Researcher: The target is PTS fructose transporter subunit IIA from Mycoplasmatota.

Target sequence: MTIHDLIHPGYIQLDLVAQTKMDVIDQMIDILHQHQAIDDIKGFKDDVLDRESISSTGIGFGIGIPHAKSTHVKIPSLIFAKSKEGVPFDSFDGKDAHLFFLIAMPEDGTNAHLKVLAMLSRKLMYEDYRQALFEAKTIEETLDLIYTMNY

Starting binder: MTKEEREMMIRDSLIYARLVFGAKYDIEKATDKQLEVMYYMVYGDDAEEKFGLTANEMVEFVRMGQ

A model of the two together, with the target as the first chain:
Amino acid sequence: MTIHDLIHPGYIQLDLVAQTKMDVIDQMIDILHQHQAIDDIKGFKDDVLDRESISSTGIGFGIGIPHAKSTHVKIPSLIFAKSKEGVPFDSFDGKDAHLFFLIAMPEDGTNAHLKVLAMLSRKLMYEDYRQALFEAKTIEETLDLIYTMNY
Amino acid sequence: MTKEEREMMIRDSLIYARLVFGAKYDIEKATDKQLEVMYYMVYGDDAEEKFGLTANEMVEFVRMGQ
């Protein structure tokens, strides 16, 4: 499984308009459902919120990474969204988040989600990478940046 | 592990640590061996083979003492 299998052009929202953490999560889950990656919006949302209740996925640096392993996931998926104005996301550094990655993984007895988190972590620790994602203006530019995570 | 290597591993693993181990995990208190395991989980190809541990066992080992 590579990053190319997880994220496609329709999975990218360059101008997310959201006021709350829940609004971000709702809009990103709607993208999954529109692409038939999940079969139950409420069920998958419950699983994301269960994970979020352990500790916030607002990890600082302007980043939020809501995620779940869930029986409702049909197609392993990564959704990317960007908010120019920022959204409160209960972040570790007390600041708004602007870059969002939602990870939807099936409940298949593996720890494949840890590998996806590792791929994101390796790239998102670099400020110039985060800034490039923030400044990207097209879906193609954004995908080109995200597809470097395979290495 | 040198001090420079330790500082690099802490910096480069911070996001992963926040995602997998959460807000109460103090990466500055991790032992050298715990940092090595965590770093290889983030950057290595075959961490389970290298350490002879499952992914869940590695998570438990890194969390130990927190």

Modeller: All structures and binding effects here are computed predictions, not measurements.

Researcher: The first trial makes I15->L and V42->W in the binder. What happens?

Modeller: Predicted affinity is much lower, and no reliable binding mode emerges. In the parent, helix 1 sets I15 against the target's I59, F61, S121, L124 and M125, while V42 in helix 2 meets target R122. Reshaping the first or enlarging the second could spoil the fit.

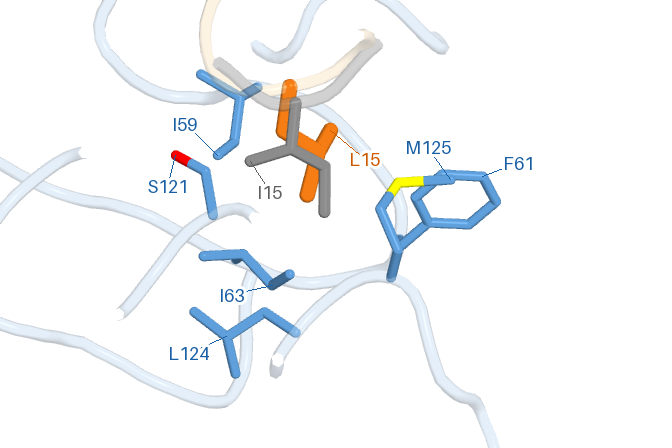
I15->L near target I59, F61, L124 and M125, with the old side chain gray, the new one orange and target residues blue. Dashes in these pictures mark polar contacts in a single prediction; only those that persist from model to model count as bonds in the text.

Researcher: What about V42->W with V59->W?

Modeller: The binder is predicted to bind far worse, again without a dependable placement. The original V59, in helix 4, only grazes target L114. Crowding at position 42 would explain both trials, though neither tests that tryptophan alone.

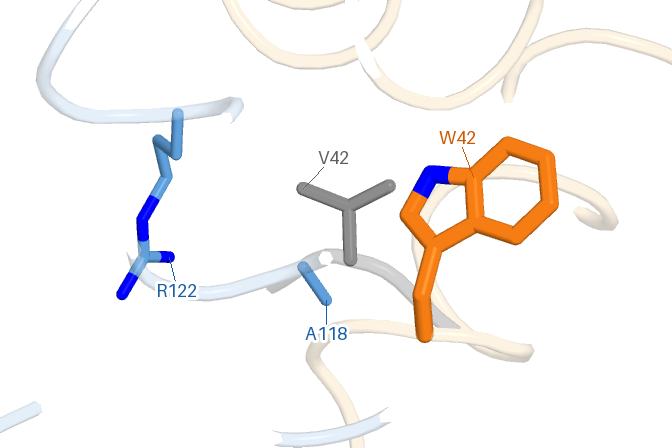
V42->W beside target A118 and R122.

Researcher: And L19->I with V42->L?

Modeller: Predicted affinity hardly changes, so the parent stays. I19 in helix 1 keeps the backbone hydrogen bond to target R51 and trades target I65 for T57 and H67. L42 adds target A118, while binder Y16 loses its backbone bond to target S121. Similar aliphatic side chains seem acceptable at both positions.

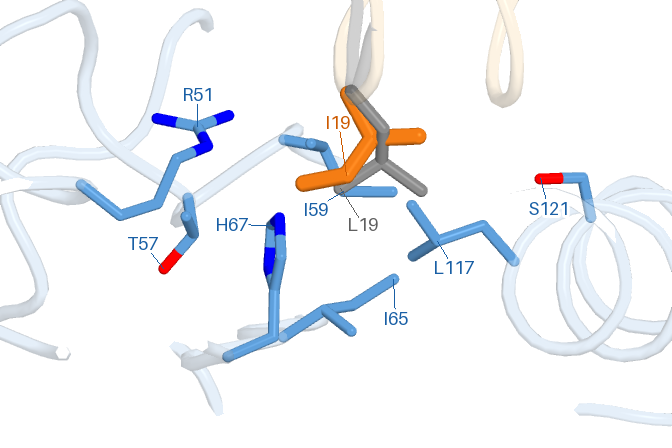
L19->I among target R51, T57, I59, I65 and H67.

Researcher: How does L19->Y with V20->I fare?

Modeller: It is predicted to bind much worse. Y19 gains a hydrogen bond to the backbone of target I65, and I20 reaches target L117 as well as L114. But binder Y16, V42 and A55 lose packing against target S121, R122 and N111, respectively. The added bulk may push the rest of the binder away.

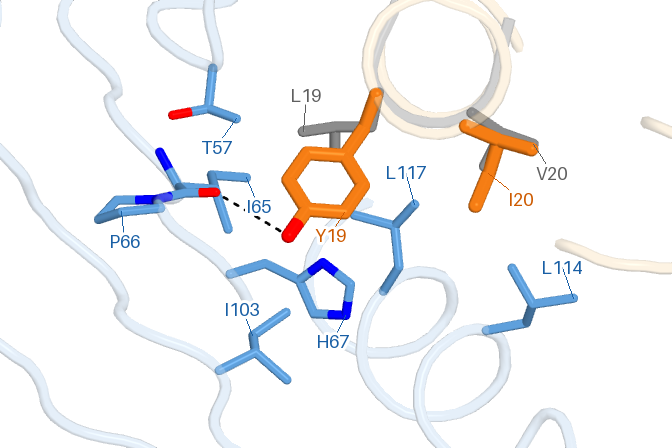
L19->Y and V20->I near target I65, H67, L114 and L117.

Researcher: Next come I15->S and A55->V.

Modeller: Predicted affinity is far lower, and the complex is too uncertain to read. Small, polar serine is probably a poor substitute for I15 on a largely hydrophobic patch. Valine could also crowd the spot where A55, in helix 4, meets target N111.

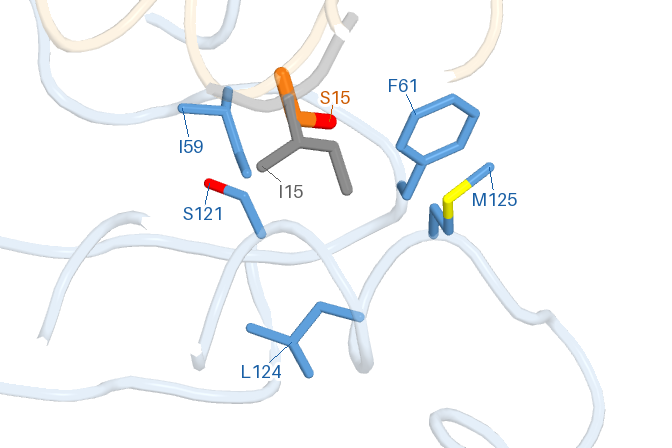
I15->S with target I59, F61, L124 and M125.

Researcher: What do I15->V and V20->E do?

Modeller: They leave predicted affinity much lower. V15 is just one carbon shorter, yet loses target F61, L124 and M125. E20 only brushes target R51 and L114, putting a charge where valine made a hydrophobic contact. Binder Y16 also loses target A118 and S121. Both substitutions plausibly contribute.

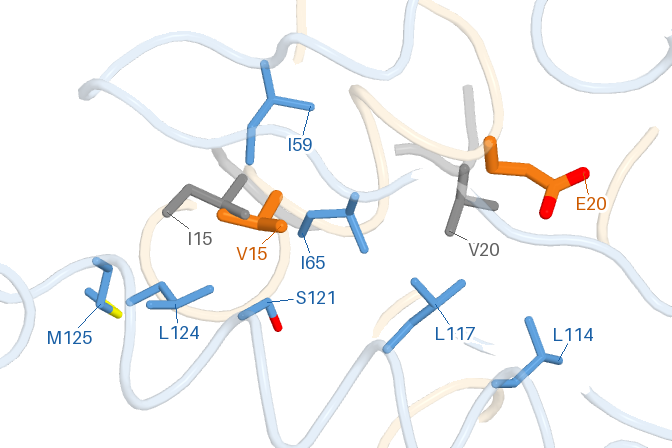
I15->V and V20->E near target I59, L114, L124 and M125.

Researcher: What about R11->K with R18->L, both in helix 1?

Modeller: The pair is predicted to bind about as well as the parent, and is not kept. K11 still rests on target M125. L18 gives up arginine's hydrogen bond to the backbone of target I59 but still lies against I59 and F92. That bond may be dispensable, or offset by a new one between binder N56 and target N111.

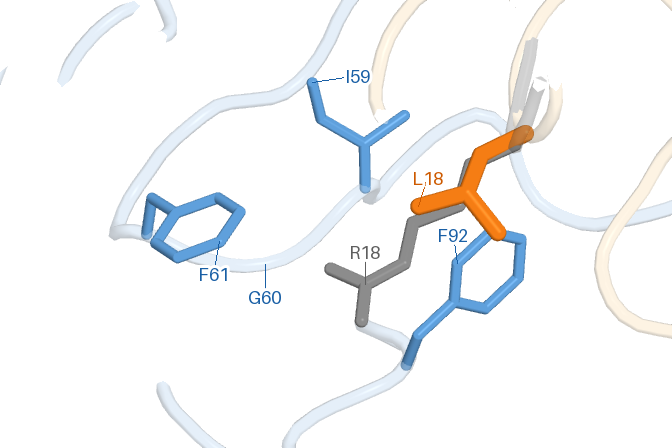
R18->L beside target I59 and F92.

Researcher: And D12->G with Y16->F?

Modeller: Predicted affinity is higher, and this becomes the parent. G12 gives up aspartate's contact with target M125. F16 keeps target L117, A118 and the backbone bond to S121, though it no longer presses against S121. Removing a charge and a hydroxyl may suit this hydrophobic stretch, but the contacts show no obvious gain, and neither substitution can take the credit alone.

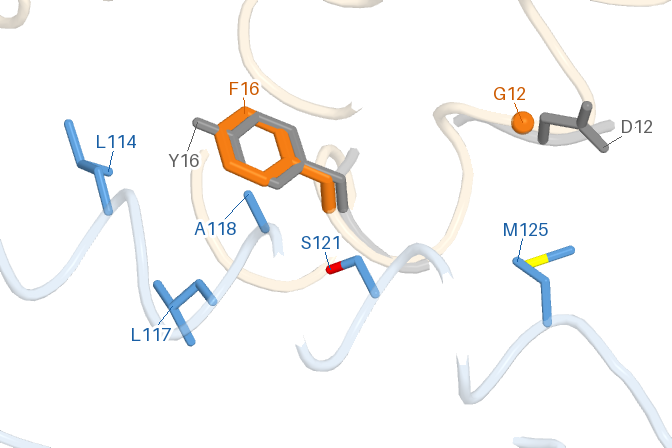
Y16->F and D12->G near target L117, A118, S121 and M125.

Researcher: From that parent, how do F16->L and V59->Y fare?

Modeller: The design is predicted to bind far worse, with no trustworthy arrangement on the target. Leucine may cover target L117 and A118 less well than a ring does. Alternatively, position 59, near target L114, may lack room for an aromatic, which would also fit the earlier V59->W trial.

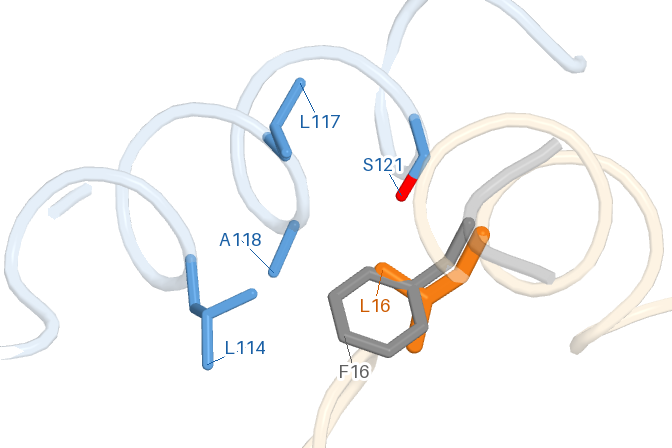
F16->L with target L114, L117, A118 and S121.

Researcher: What follows from I15->Y and A23->D?

Modeller: Much lower predicted affinity. Y15 touches the same target residues as isoleucine, and D23, in the loop after helix 1, still meets target F92. Binder F16 does lose its backbone bond to target S121, so the larger ring at 15 may displace the helix, but the contacts explain little of so large a drop.

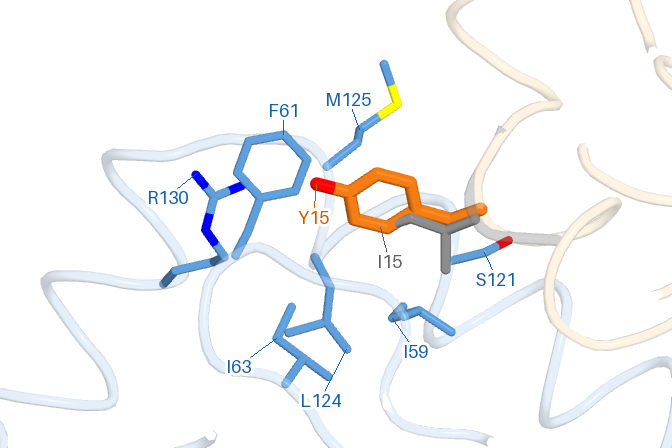
I15->Y among target I59, F61, L124 and M125.

Researcher: How about L14->E with V20->M?

Modeller: That binder is predicted to bind much worse, despite a new hydrogen bond from its E48 to target N111. E14 in helix 1 loses leucine's light touch on target F61, while M20 still contacts target L114. A charge near F61 or a longer side chain at 20 could be costly, though the contact changes are small.

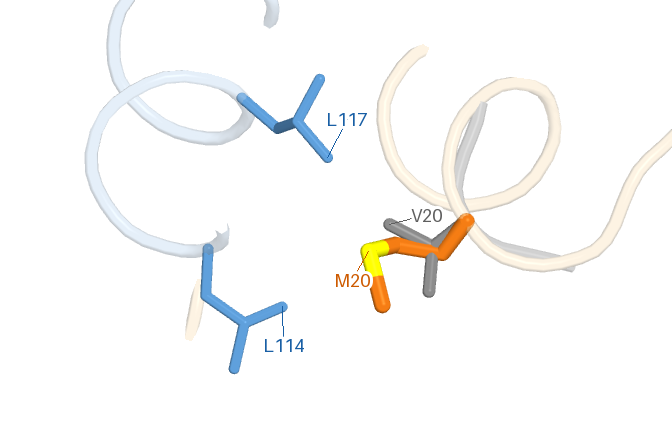
V20->M beside target L114 and L117.

Researcher: And R11->Q with G22->H?

Modeller: Predicted affinity is essentially unchanged, and the parent stands. Q11 skims target M125 as arginine did. In the loop, H22 brushes target I54 and S55, where glycine brushed S55 and F92. Both positions appear peripheral.

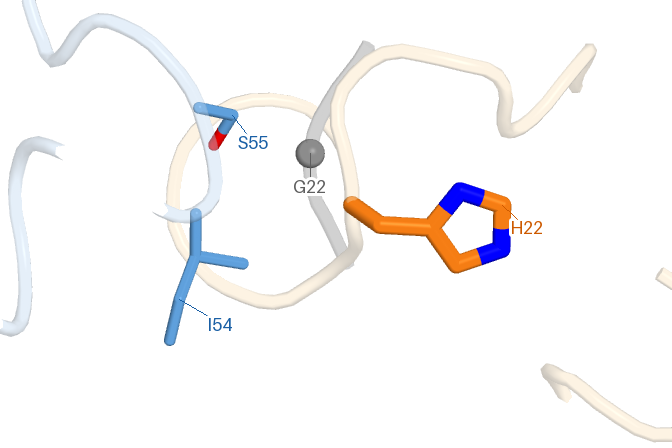
G22->H near target I54 and S55.

Researcher: What happens with A23->D and E36->K?

Modeller: There is little change in predicted affinity, so neither is carried forward. D23 keeps the contact with target F92, and position 36 in helix 2 makes no lasting contact with either charge. Since D23 is tolerated here, I15->Y is the likelier cause of the loss when those two were paired.

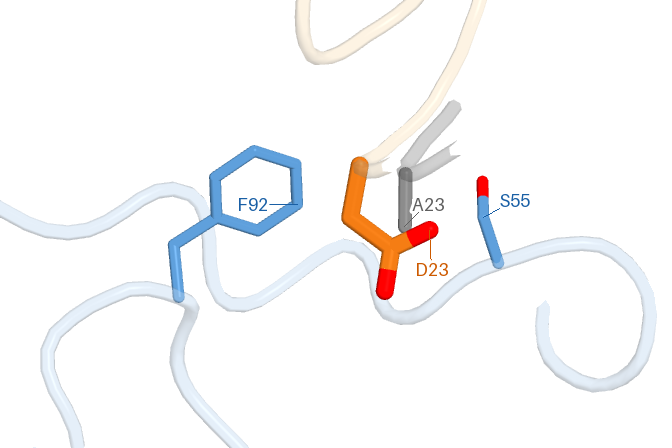
A23->D beside target S55 and F92.

Researcher: Now R18->L with V20->W?

Modeller: This is predicted to bind far worse, and its position on the target is unresolved. R18->L was tolerated in the earlier parent, so suspicion falls on tryptophan, which may be too large for valine's place against target L114.

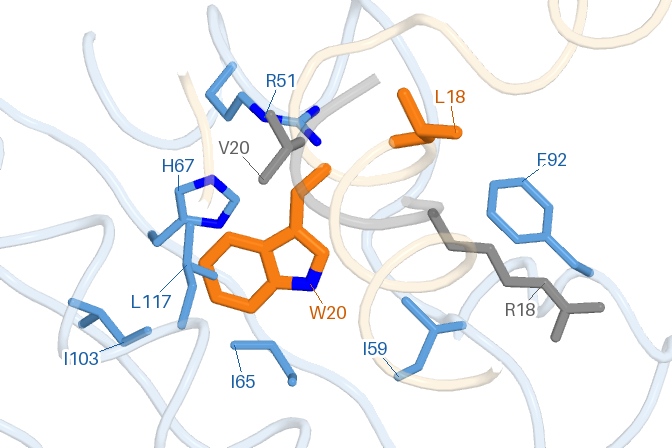
V20->W and R18->L near target I59, I65, F92 and L117.

Researcher: What about A23->K with G44->Y?

Modeller: The design is predicted to bind better and becomes the parent. K23 keeps target F92 and adds a backbone hydrogen bond to target S55. Y44, in the loop after helix 2, lightly touches target K115 and Y151, where glycine had no steady contact. Binder V42 switches its backbone bond from target R122 to Y151, N56 bonds to target N111, and V59 settles against target L114. The gain may come from this broader reseating, and cannot be assigned to either substitution.

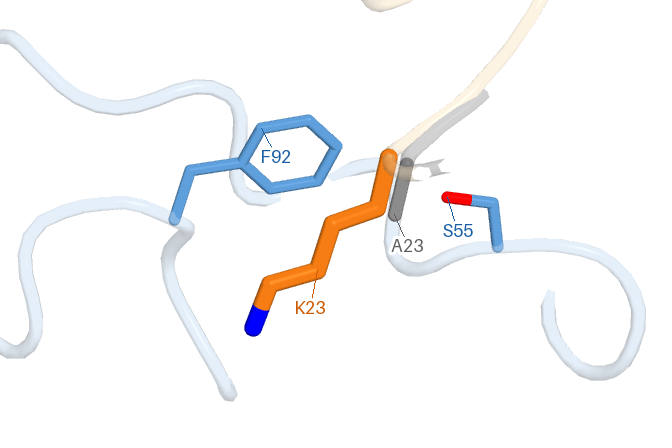
A23->K beside target S55 and F92.

Researcher: On that parent, what do V20->W and V42->Q do?

Modeller: Predicted affinity is much lower. W20 lies more firmly against target L114 and L117, but polar Q42 loses target R122 and Y151 and only grazes A118 and S121. Binder I15 also loses target F61, F16 loses A118, and K23 loses its bond to S55. As with Y19, extra bulk may buy local contact at the expense of the overall fit.

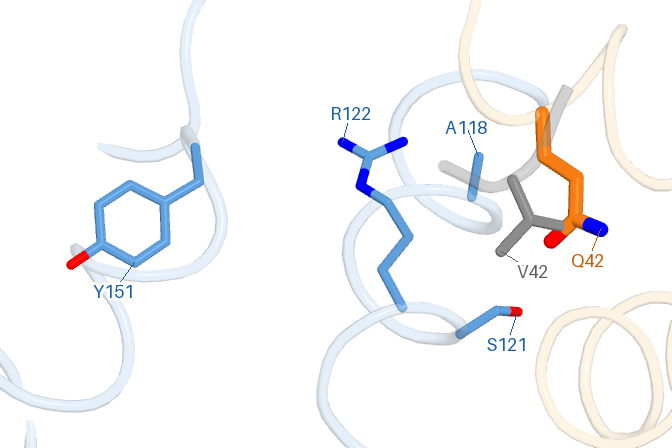
V42->Q with target A118, S121, R122 and Y151.

Researcher: And I15->S with Y43->W?

Modeller: They are predicted to bind far worse. W43 in helix 2 adds target M125 and Y126 to tyrosine's contact with R122, but S15 retains only target S121. Binder L14 loses target F61, and F16 loses its backbone bond to S121. Stripping the hydrophobic side chain from position 15 is the likely cause.

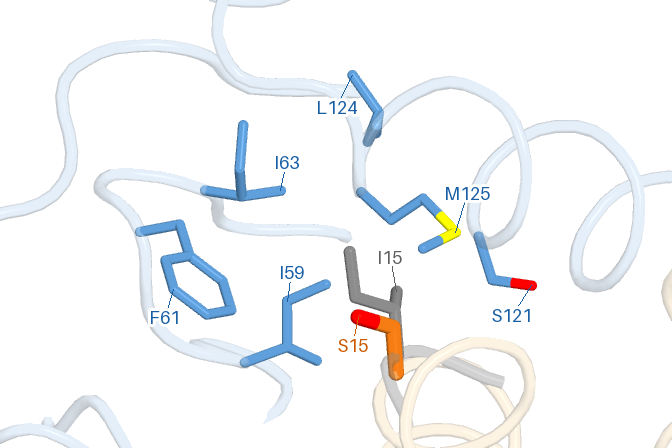
I15->S among target I59, F61, S121, L124 and M125.

Researcher: Which design is best overall?

Modeller: The one carrying D12->G, Y16->F, A23->K and G44->Y. It is predicted to bind far better than the starting binder, with a confidently modelled interface.

Final binder: MTKEEREMMIRGSLIFARLVFGKKYDIEKATDKQLEVMYYMVYYDDAEEKFGLTANEMVEFVRMGQ

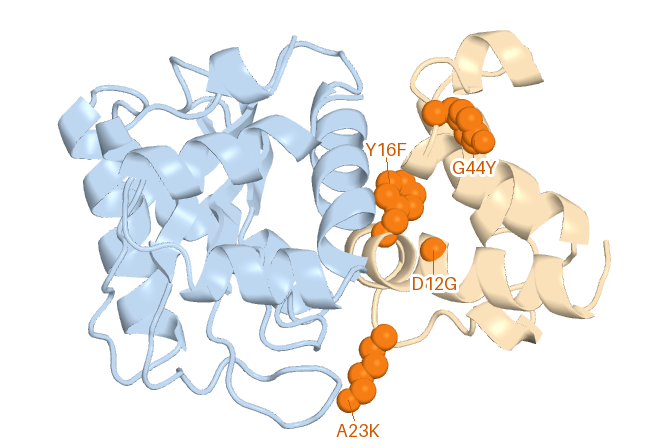
The whole final complex, with the target pale blue, the binder pale orange and side chains that differ from the start as orange spheres.

Researcher: What does this target want from a binder?

Modeller: The predictions favor a closely fitted hydrophobic face on helix 1. Isoleucine suits position 15, against target I59, F61, L124 and M125, and every design replacing it has much lower predicted affinity. Around it, they favor L14 by target F61, phenylalanine at 16 over target L117 and A118, leucine or isoleucine at 19 by target I59, and a compact valine at 20. Position 18 accepts arginine or leucine against target F92.

Beyond that helix, they favor valine or leucine at 42 and the existing Y43 by target R122, with small side chains at 55 and 59 near target N111 and L114. The loops do best with K23 and Y44 together. In that design, binder K23 bonds through its backbone to target S55, D45 forms a salt bridge with target K115, and N56 hydrogen-bonds to target N111. Positions 11, 22 and 36 appear permissive.

The predictions argue against large aromatics at 15, 19, 20, 42 and 59, and against polar or charged side chains at 14, 15, 20 and 42. Because substitutions come in pairs, each preference is an inference, but added contacts seem to help only when the existing fit survives.